# Shaping a minibinder against a bacterial UBC core domain-containing protein

The surface this binder covers is a largely nonpolar stretch of helix, dotted with glutamates and flanked by a proline-containing loop and the C-terminal tail. It belongs to a bacterial UBC core domain-containing protein, and the sequence shown may be just one domain of that protein.

Target: MSLPVQALALRSVVLDSRARLTPQRLLWHGQVRPSPQSQTYELRLVASLRRPPRITVRRPALSPDEDGRLPHVYDDGSLCLSRPGDWYPHMLFTATFLPWACEWLLFYELWLATDLWFGDGPNRLDDVSQAALLHPFPV

Starting minibinder, 69 residues: MREELVREIVREVKEIAEYYGMPLSESEIEAIEEQVREKLKNSPDPESLKEGLIKYFLGRIYIRYQFFR

Backbone model:
């Protein structure tokens, strides 16, 4: 998918979000909620052509543990959302990284409440979870 | 005992999802029930997971409504 196509999809799925494009980069900001009982988070997405995006949380400031650390973030503060092979350039961010970021925020909120990170393995609406939970049956 | 906890969690997920306008089909409820059973089976303290599992499944349903149809 081209960066303009990704930007159009992001804007149509996340109301009042904003995208800025150059030939080499997409910069996107938008608000998400991981559950109906969650607060709203502002995300920043930065992408280059044919590469996985980086997503950071702009607001609110996330609460680290006692050592000043957050689980499942990279050193640059971006969220750890995928493994190699989870995403390819033909996939929309709205069907991959954006739901995965919401899932990360859900695990973050659960971690704040329980001190446990519920997300083992890839942070995505993966084939198992989506087939069994969100789209439980072809029947 | 564990089955009673499973049913309690699934009932709460169903009721809260309906309140937020996300009614679940019978097959969706069965899938959630199976996954709740699996997560409780692997826990040394299943009662401590109740509120977290309710929030977890409610969040998964809500994310689906936002990004998938």
């Amino acid at each position: 998918m081209s960066l303009p196509v990704q930007a159009l999809a992001l804007r149509s799925v996340v109301l009042d979000s904003r995208a800025r494009l150059t030939p080499q980069r997409l910069l996107w900001h938008g608000q998400v909620r991981p559950s109906p009982q969650s607060q709203t988070y502002e995300l920043r997405l930065v992408a280059s052509l044919r590469r996985p995006p980086r997503i950071t949380v702009r607001r609110p400031a996330l609460s680290p543990d006692e050592d000043g650390r957050l689980p499942h973030v990279y050193d640059d503060g971006s969220l750890c959302l995928s493994r190699p092979g989870d995403w390819y350039p033909h996939m929309l961010f709205t069907a991959t990284f954006l739901p995965w970021a919401c899932e990360w925020l859900l695990f973050y909120e659960l971690w704040l409440a329980t001190d446990l990170w519920f997300g083992d393995g890839p942070n995505r609406l993966d084939d198992v979870s989506q087939a069994a939970l969100l789209h439980p049956f072809p029947v | 005992m564990r089955e009673e906890l499973v049913r309690e969690i699934v009932r709460e997920v169903k009721e809260i999802a309906e309140y937020y306008g996300m009614p679940l089909s019978e097959s969706e409820i069965e899938a959630i029930e199976e996954q709740v059973r699996e997560k409780l089976k692997n826990s040394p303290d299943p009662e401590s997971l109740k509120e977290g599992l309710i929030k977890y499944f409610l969040g998964r349903i809500y994310i689906r409504y936002q990004f998938f149809r």

All structures and outcomes here are computed, so each gain or loss of binding is a prediction rather than a measurement.

At the start, the binder makes most of its contacts through helix 3, with a few from helices 1 and 2. Every change is in the binder, and each variant is built from, and compared with, the incumbent, the best design so far.

## Helix 3 and its flanking helices

The first variant is I16T/G59R. In helix 1, I16 grazes target Q37, while G59 in helix 3 lies just within reach of target P34, S35 and L106. Predicted binding is greatly reduced, and no reliable pose emerges. Arginine may be too bulky where glycine lets the helix approach closely, although I16T could contribute.

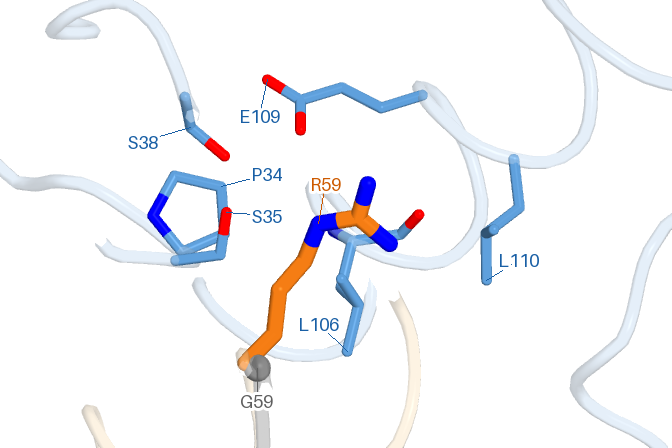
G59R laid onto the earlier design's pose, with the old residue gray, the new one orange and target residues, including P34, S35 and L106, blue. The close-ups each come from a single predicted structure, whose polar contacts are dashed; the description keeps to bonds found in a majority of the models.

K55M/G59K alters the same glycine along with K55, which hydrogen-bonds to target S35, lies against L106 and L110, and forms a salt bridge with E109. The pair is predicted to be strongly deleterious, leaving the binder's placement uncertain. Methionine cannot supply the salt bridge, and lysine at 59 plausibly crowds the interface.

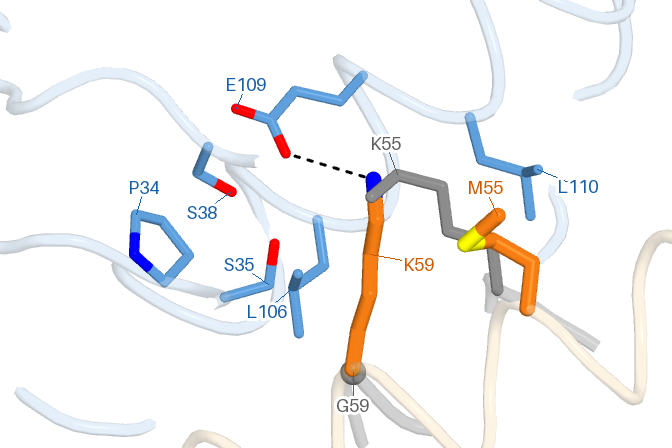
K55M and G59K beside target S35, L106, E109 and L110.

Y56N/F67Y changes two aromatic residues: Y56 rests on target F107 and L110, and F67 sits among target V13, L98, P99 and C102. The modelled interaction gets much weaker, with no dependable pose. Lost nonpolar surface at 56 and a hydroxyl in oily surroundings at 67 are both possible causes.

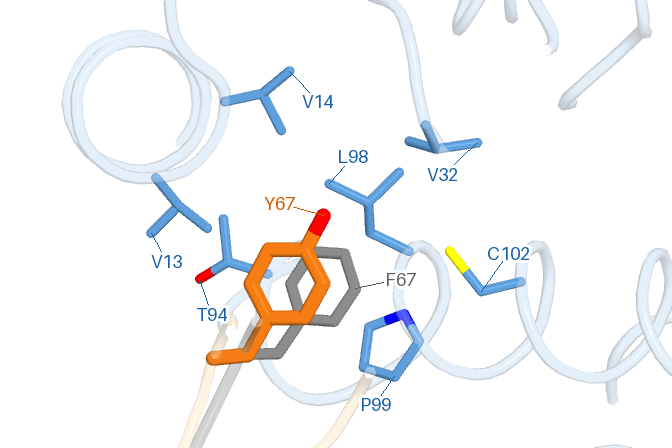
F67Y laid onto the earlier design's pose, among target V13, L98, P99 and C102.

K39F/Y56L replaces that same tyrosine together with K39, a helix 2 residue with no steady target contact. Predicted binding is improved, and this variant becomes the incumbent. In a shifted pose, F39 meets target F118, G121, P122 and L133, while L56 touches target L106, F107, L110 and F118. Binder R60 gains a hydrogen bond to the backbone of target L133. Broader nonpolar packing probably explains the gain, which cannot be assigned to either change alone.

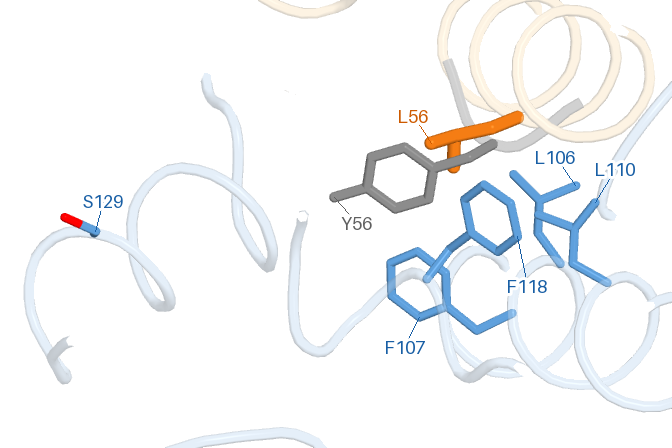
Y56L beside target L106, F107, L110 and F118.

Y20F/E38K involves Y20, which leans on target P36, and E38, which brushes target P122. It underperforms in silico. K38 still only brushes P122, F20 has no steady contact, and binder L58 also leaves P36. The tyrosine hydroxyl may help seat this edge, though the charge reversal at 38 could matter too.

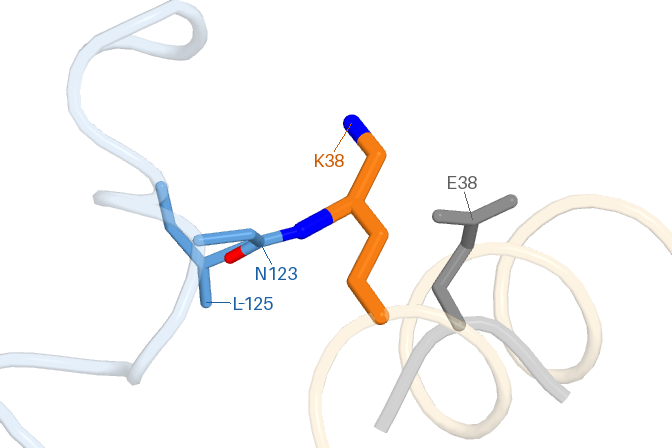
E38K near target N123 and L125.

L56E/R60Q replaces the leucine on the target's L106, F107, L110 and F118 patch, and an arginine that pairs with target E103 and contacts L133 and P136. Predicted binding is sharply reduced, and no convincing complex forms. The cost of burying a carboxylate among nonpolar side chains is a likely reason.

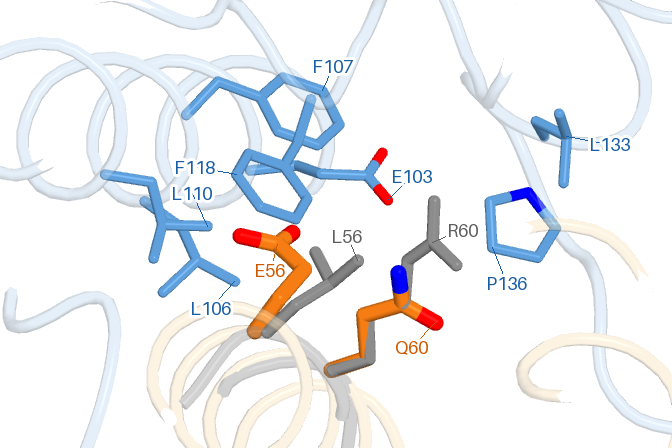
L56E and R60Q laid onto the earlier design's pose, near target E103, F107, L110 and L133.

G52P/R60L changes that arginine along with G52, which only skims target L110 and F118. The pair is predicted to be beneficial, and both changes are carried forward. P52 rests on target T114 and F118, and L60 on target L106 and F137. Helix 2 also engages further: E38 settles on target P122, and N42 hydrogen-bonds to target N123 and the P122 backbone. Together, these contacts apparently outweigh the arginine's lost salt bridge and hydrogen bond.

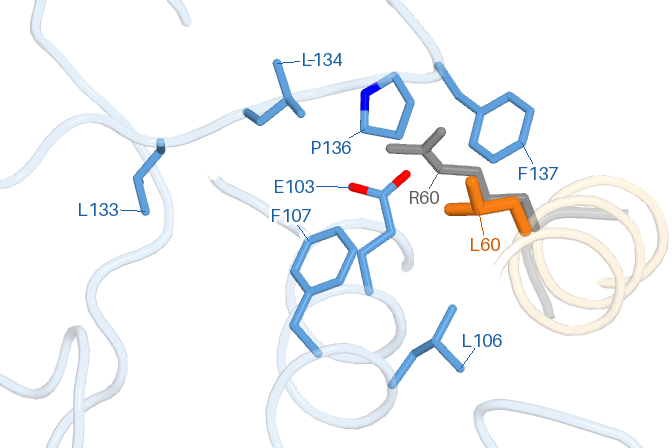
R60L among target E103, L106, L133 and F137.

## The nonpolar patches and their rim

In L49I/F67V, the original leucine lightly touches target L116 and F118, and the phenylalanine occupies the pocket formed by target V13, L98, P99 and C102. The modelled interaction gets far weaker. I49 reaches target T114 and L116, but V67 retains only P99, the pose shifts, and binder N42 loses its hydrogen bonds. Valine is probably too small for the pocket.

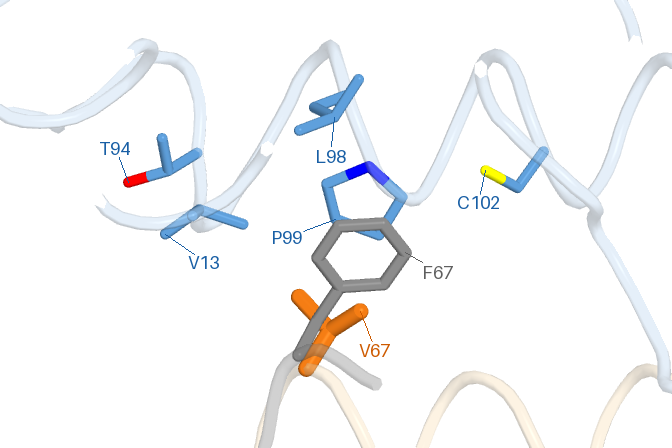
F67V among target V13, L98, P99 and C102.

I16Q/A31S changes residues in helices 1 and 2 that have no steady target contact in the incumbent. It outperforms in silico and becomes the new incumbent. Q16 hydrogen-bonds to target Q37, while S31 just grazes target P138. Pairing two amides at the rim is a plausible source of the gain, though S31 may share in it.

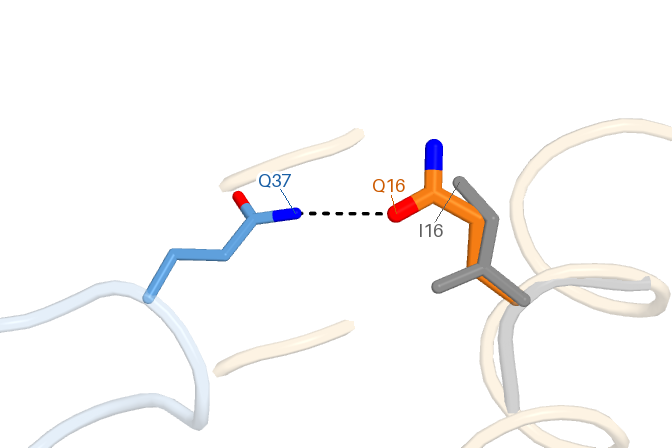
I16Q beside target Q37.

Q16H/L56V alters that hydrogen-bonding glutamine and the leucine lying on target F107, L110 and F118. Predicted binding is greatly reduced. H16 finds no steady partner, and although V56 keeps the same neighbours, binder K55 and L58 lose packing against target E109 and P36, respectively. Besides the lost hydrogen bond, valine's shorter reach and lower helix propensity may contribute.

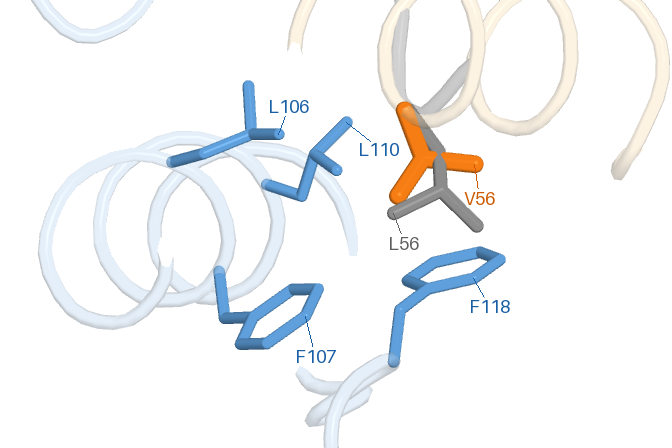
L56V beside target L106, F107, L110 and F118.

L58K/L60F exchanges two leucines, the first on target P36 and the second on target L106 and F137. The modelled interaction gets weaker. F60 spreads onto target E103, F107, L133 and P136, but K58 makes no steady contact, and binder Q16 and Y20 let go of target Q37 and P36. Extra contact on one flank seemingly fails to repay losses on the other.

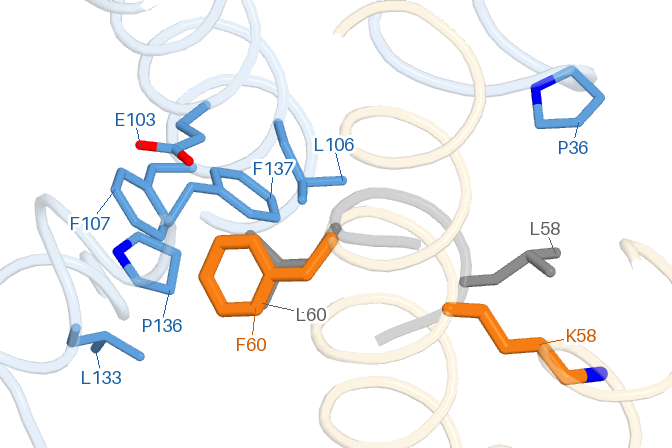
L58K and L60F with target P36, L106, F107 and F137.

L56F/I63V changes the leucine on target F107, L110 and F118, plus I63, which nestles against target P34, P99, C102 and E103. The variant underperforms by a wide margin in silico. F56 trades F118 for L106, V63 loses E103, and binder E38 and F39 leave target P122. Adding bulk at one position while removing it at another may upset the seating of the helices.

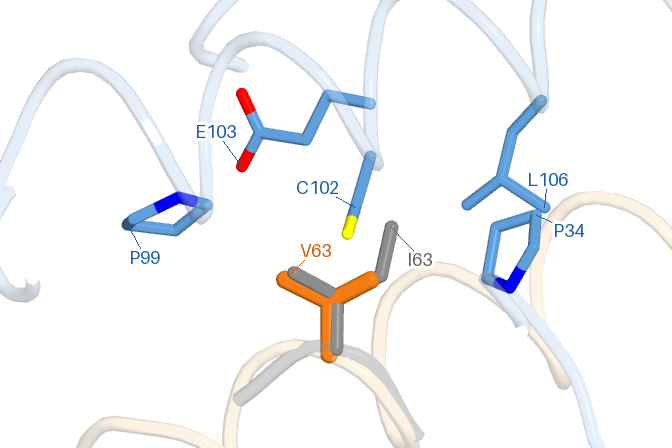
I63V among target P34, P99, C102 and E103.

## The target's loops and the helix between them

Y20K/E38W replaces residues that rest on target P36 and P122, respectively. It is predicted to be highly deleterious. The pose shifts, with W38 on target L125 and K20 scarcely reaching target Q37. Binder Q16 loses its hydrogen bond, and F39 leaves target G121 and P122, suggesting a poorer fit at both edges.

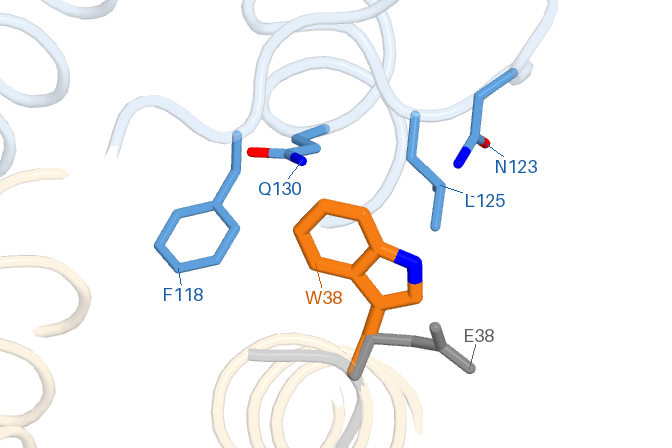
E38W near target F118, N123 and L125, with the old binder laid onto the new pose.

Q35F/Y62I alters binder Q35, hydrogen-bonded to the backbone of target P138, and Y62, which lies along the target loop from R33 to P36. Predicted binding is much reduced. F35 finds target L125 and L133, but I62 keeps only P36, and binder Q16 and L58 lose their loop contacts. Isoleucine probably cannot cover the loop as a flat ring does, and the lost hydrogen bond at 35 may add to the cost.

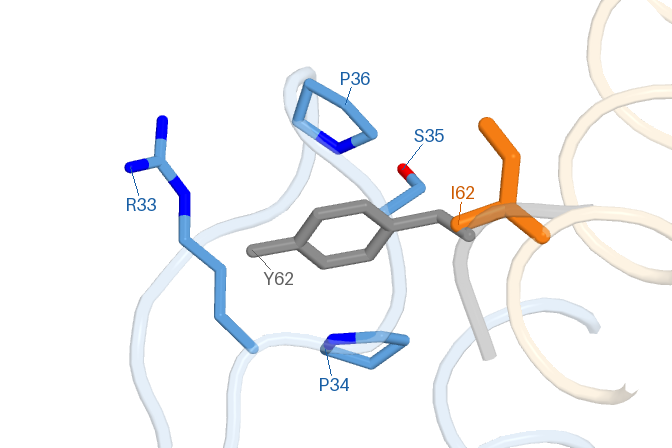
Y62I along target R33, P34, S35 and P36.

L56Q/Y62H changes the same tyrosine and the leucine on target F107, L110 and F118. This variant underperforms in silico. H62 still covers target P34 to P36 and hydrogen-bonds to the R33 backbone, while binder Q66 loses its own bond there. Q56 gives up F107, consistent with a polar side chain suiting this patch poorly.

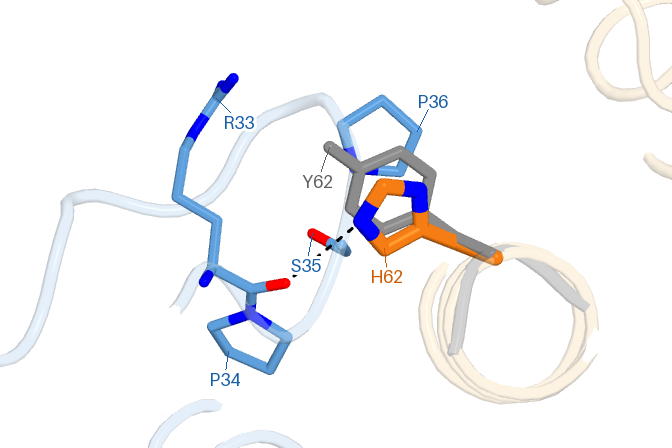
Y62H along target R33, P34, S35 and P36.

K55P/F67Y replaces the lysine paired with target E109 and the phenylalanine in the pocket by target V13. The modelled interaction gets far weaker. Y67 keeps the pocket contacts, whereas P55 merely skims target Q37, and binder E38 and F39 leave target P122. Proline removes the salt bridge and probably distorts helix 3; position 52, nearer the helix start, should tolerate it more easily. The tyrosine's share remains unresolved.

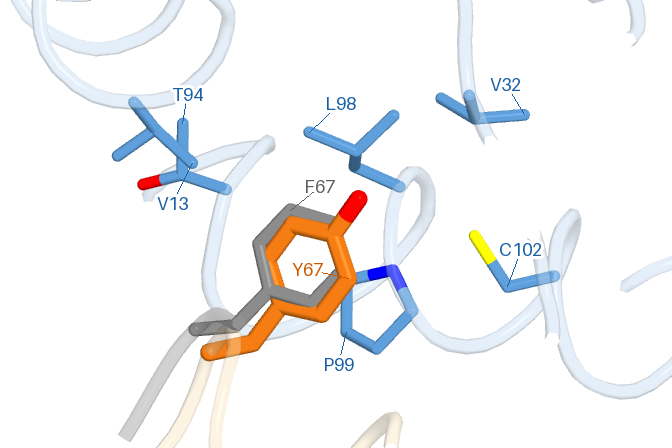
F67Y among target V13, L98, P99 and C102.

F39R/R64T involves F39, lying on target F118, G121 and P122, and R64, which touches target V139 and hydrogen-bonds to its backbone. Predicted binding is essentially unchanged, so the incumbent stays. R39 hydrogen-bonds to the backbone of target F118, and binder T64, L24 and E28 meet target F137. These gains may offset the losses, which include the hydrogen bonds of binder N42.

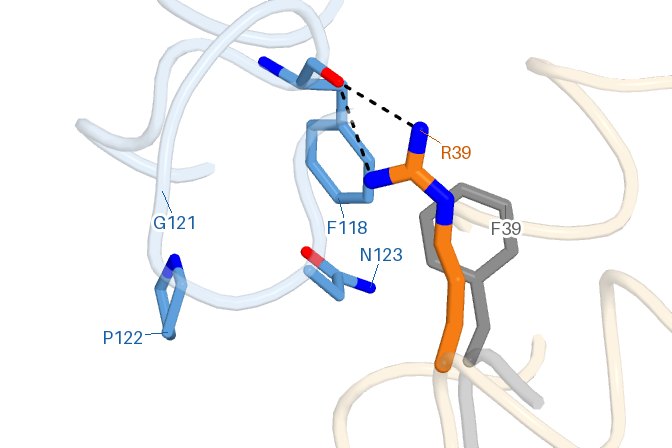
F39R beside target F118, G121, P122 and N123.

Y20S/L60W changes the tyrosine on target P36 and the leucine on target L106 and F137. The pair is predicted to be deleterious. W60 hydrogen-bonds to target E103 and contacts F107 and L133, but S20 has no steady partner, and binder Q16 and L58 lose target Q37 and P36. Either the larger ring or the smaller residue at 20 could be loosening that flank.

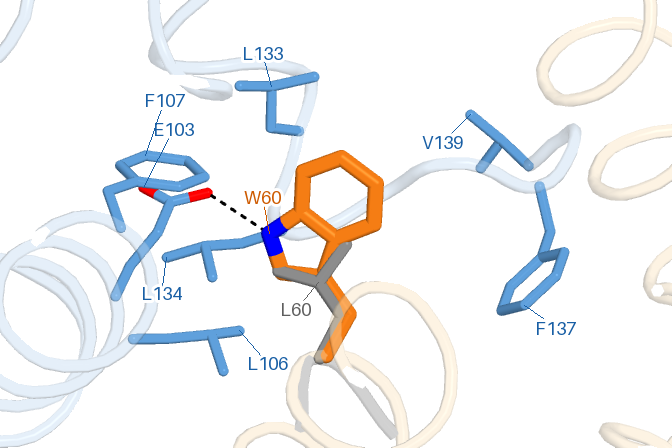
L60W among target E103, F107, L133 and F137.

## The interface as a whole

The best design carries I16Q/A31S/K39F/G52P/Y56L/R60L. Its predicted binding is greatly improved over the start, and its interface is modelled with confidence.

Final sequence: MREELVREIVREVKEQAEYYGMPLSESEIESIEEQVREFLKNSPDPESLKEPLIKLFLGLIYIRYQFFR

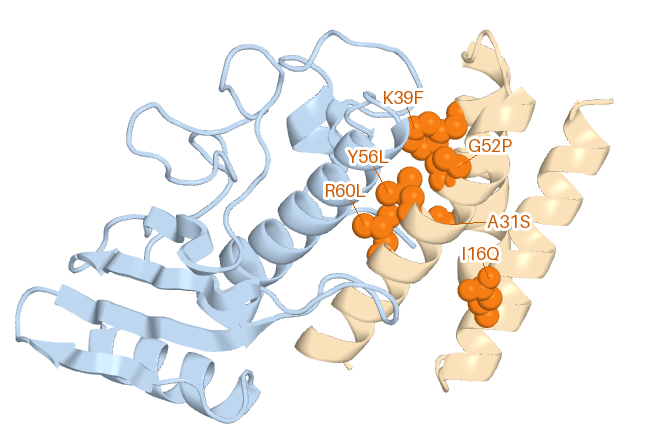
The final complex, with the target pale blue, the binder pale orange and side chains that differ from the start as orange spheres.

Because changes come in pairs, preferences at single positions are inferences. The predictions favor a closely fitted, mostly nonpolar helix 3: P52 against target T114 and F118, L56 on target F107, L110 and F118, and L60 between target L106 and F137. Further along, I63 rests on the target helix and F67 fills the pocket by target V13 and L98. Binder K55 supplies a positive charge for target E109, and the Y62 ring covers the target loop from R33 to P36.

At the edges, they favor binder Y20 and L58 on target P36, and amides at 16, 35 and 42 that hydrogen-bond to the target's loops. Phenylalanine suits position 39, although arginine does about as well when paired with T64.

The predictions argue against long charged side chains at 59, polar or aromatic residues at 56, loss of the lysine at 55, and smaller aliphatic residues at 56, 62, 63 or 67. Variants with large rings at 60 gain local contacts yet underperform in silico, so the favored binder fills the nonpolar centre while keeping both flanks engaged.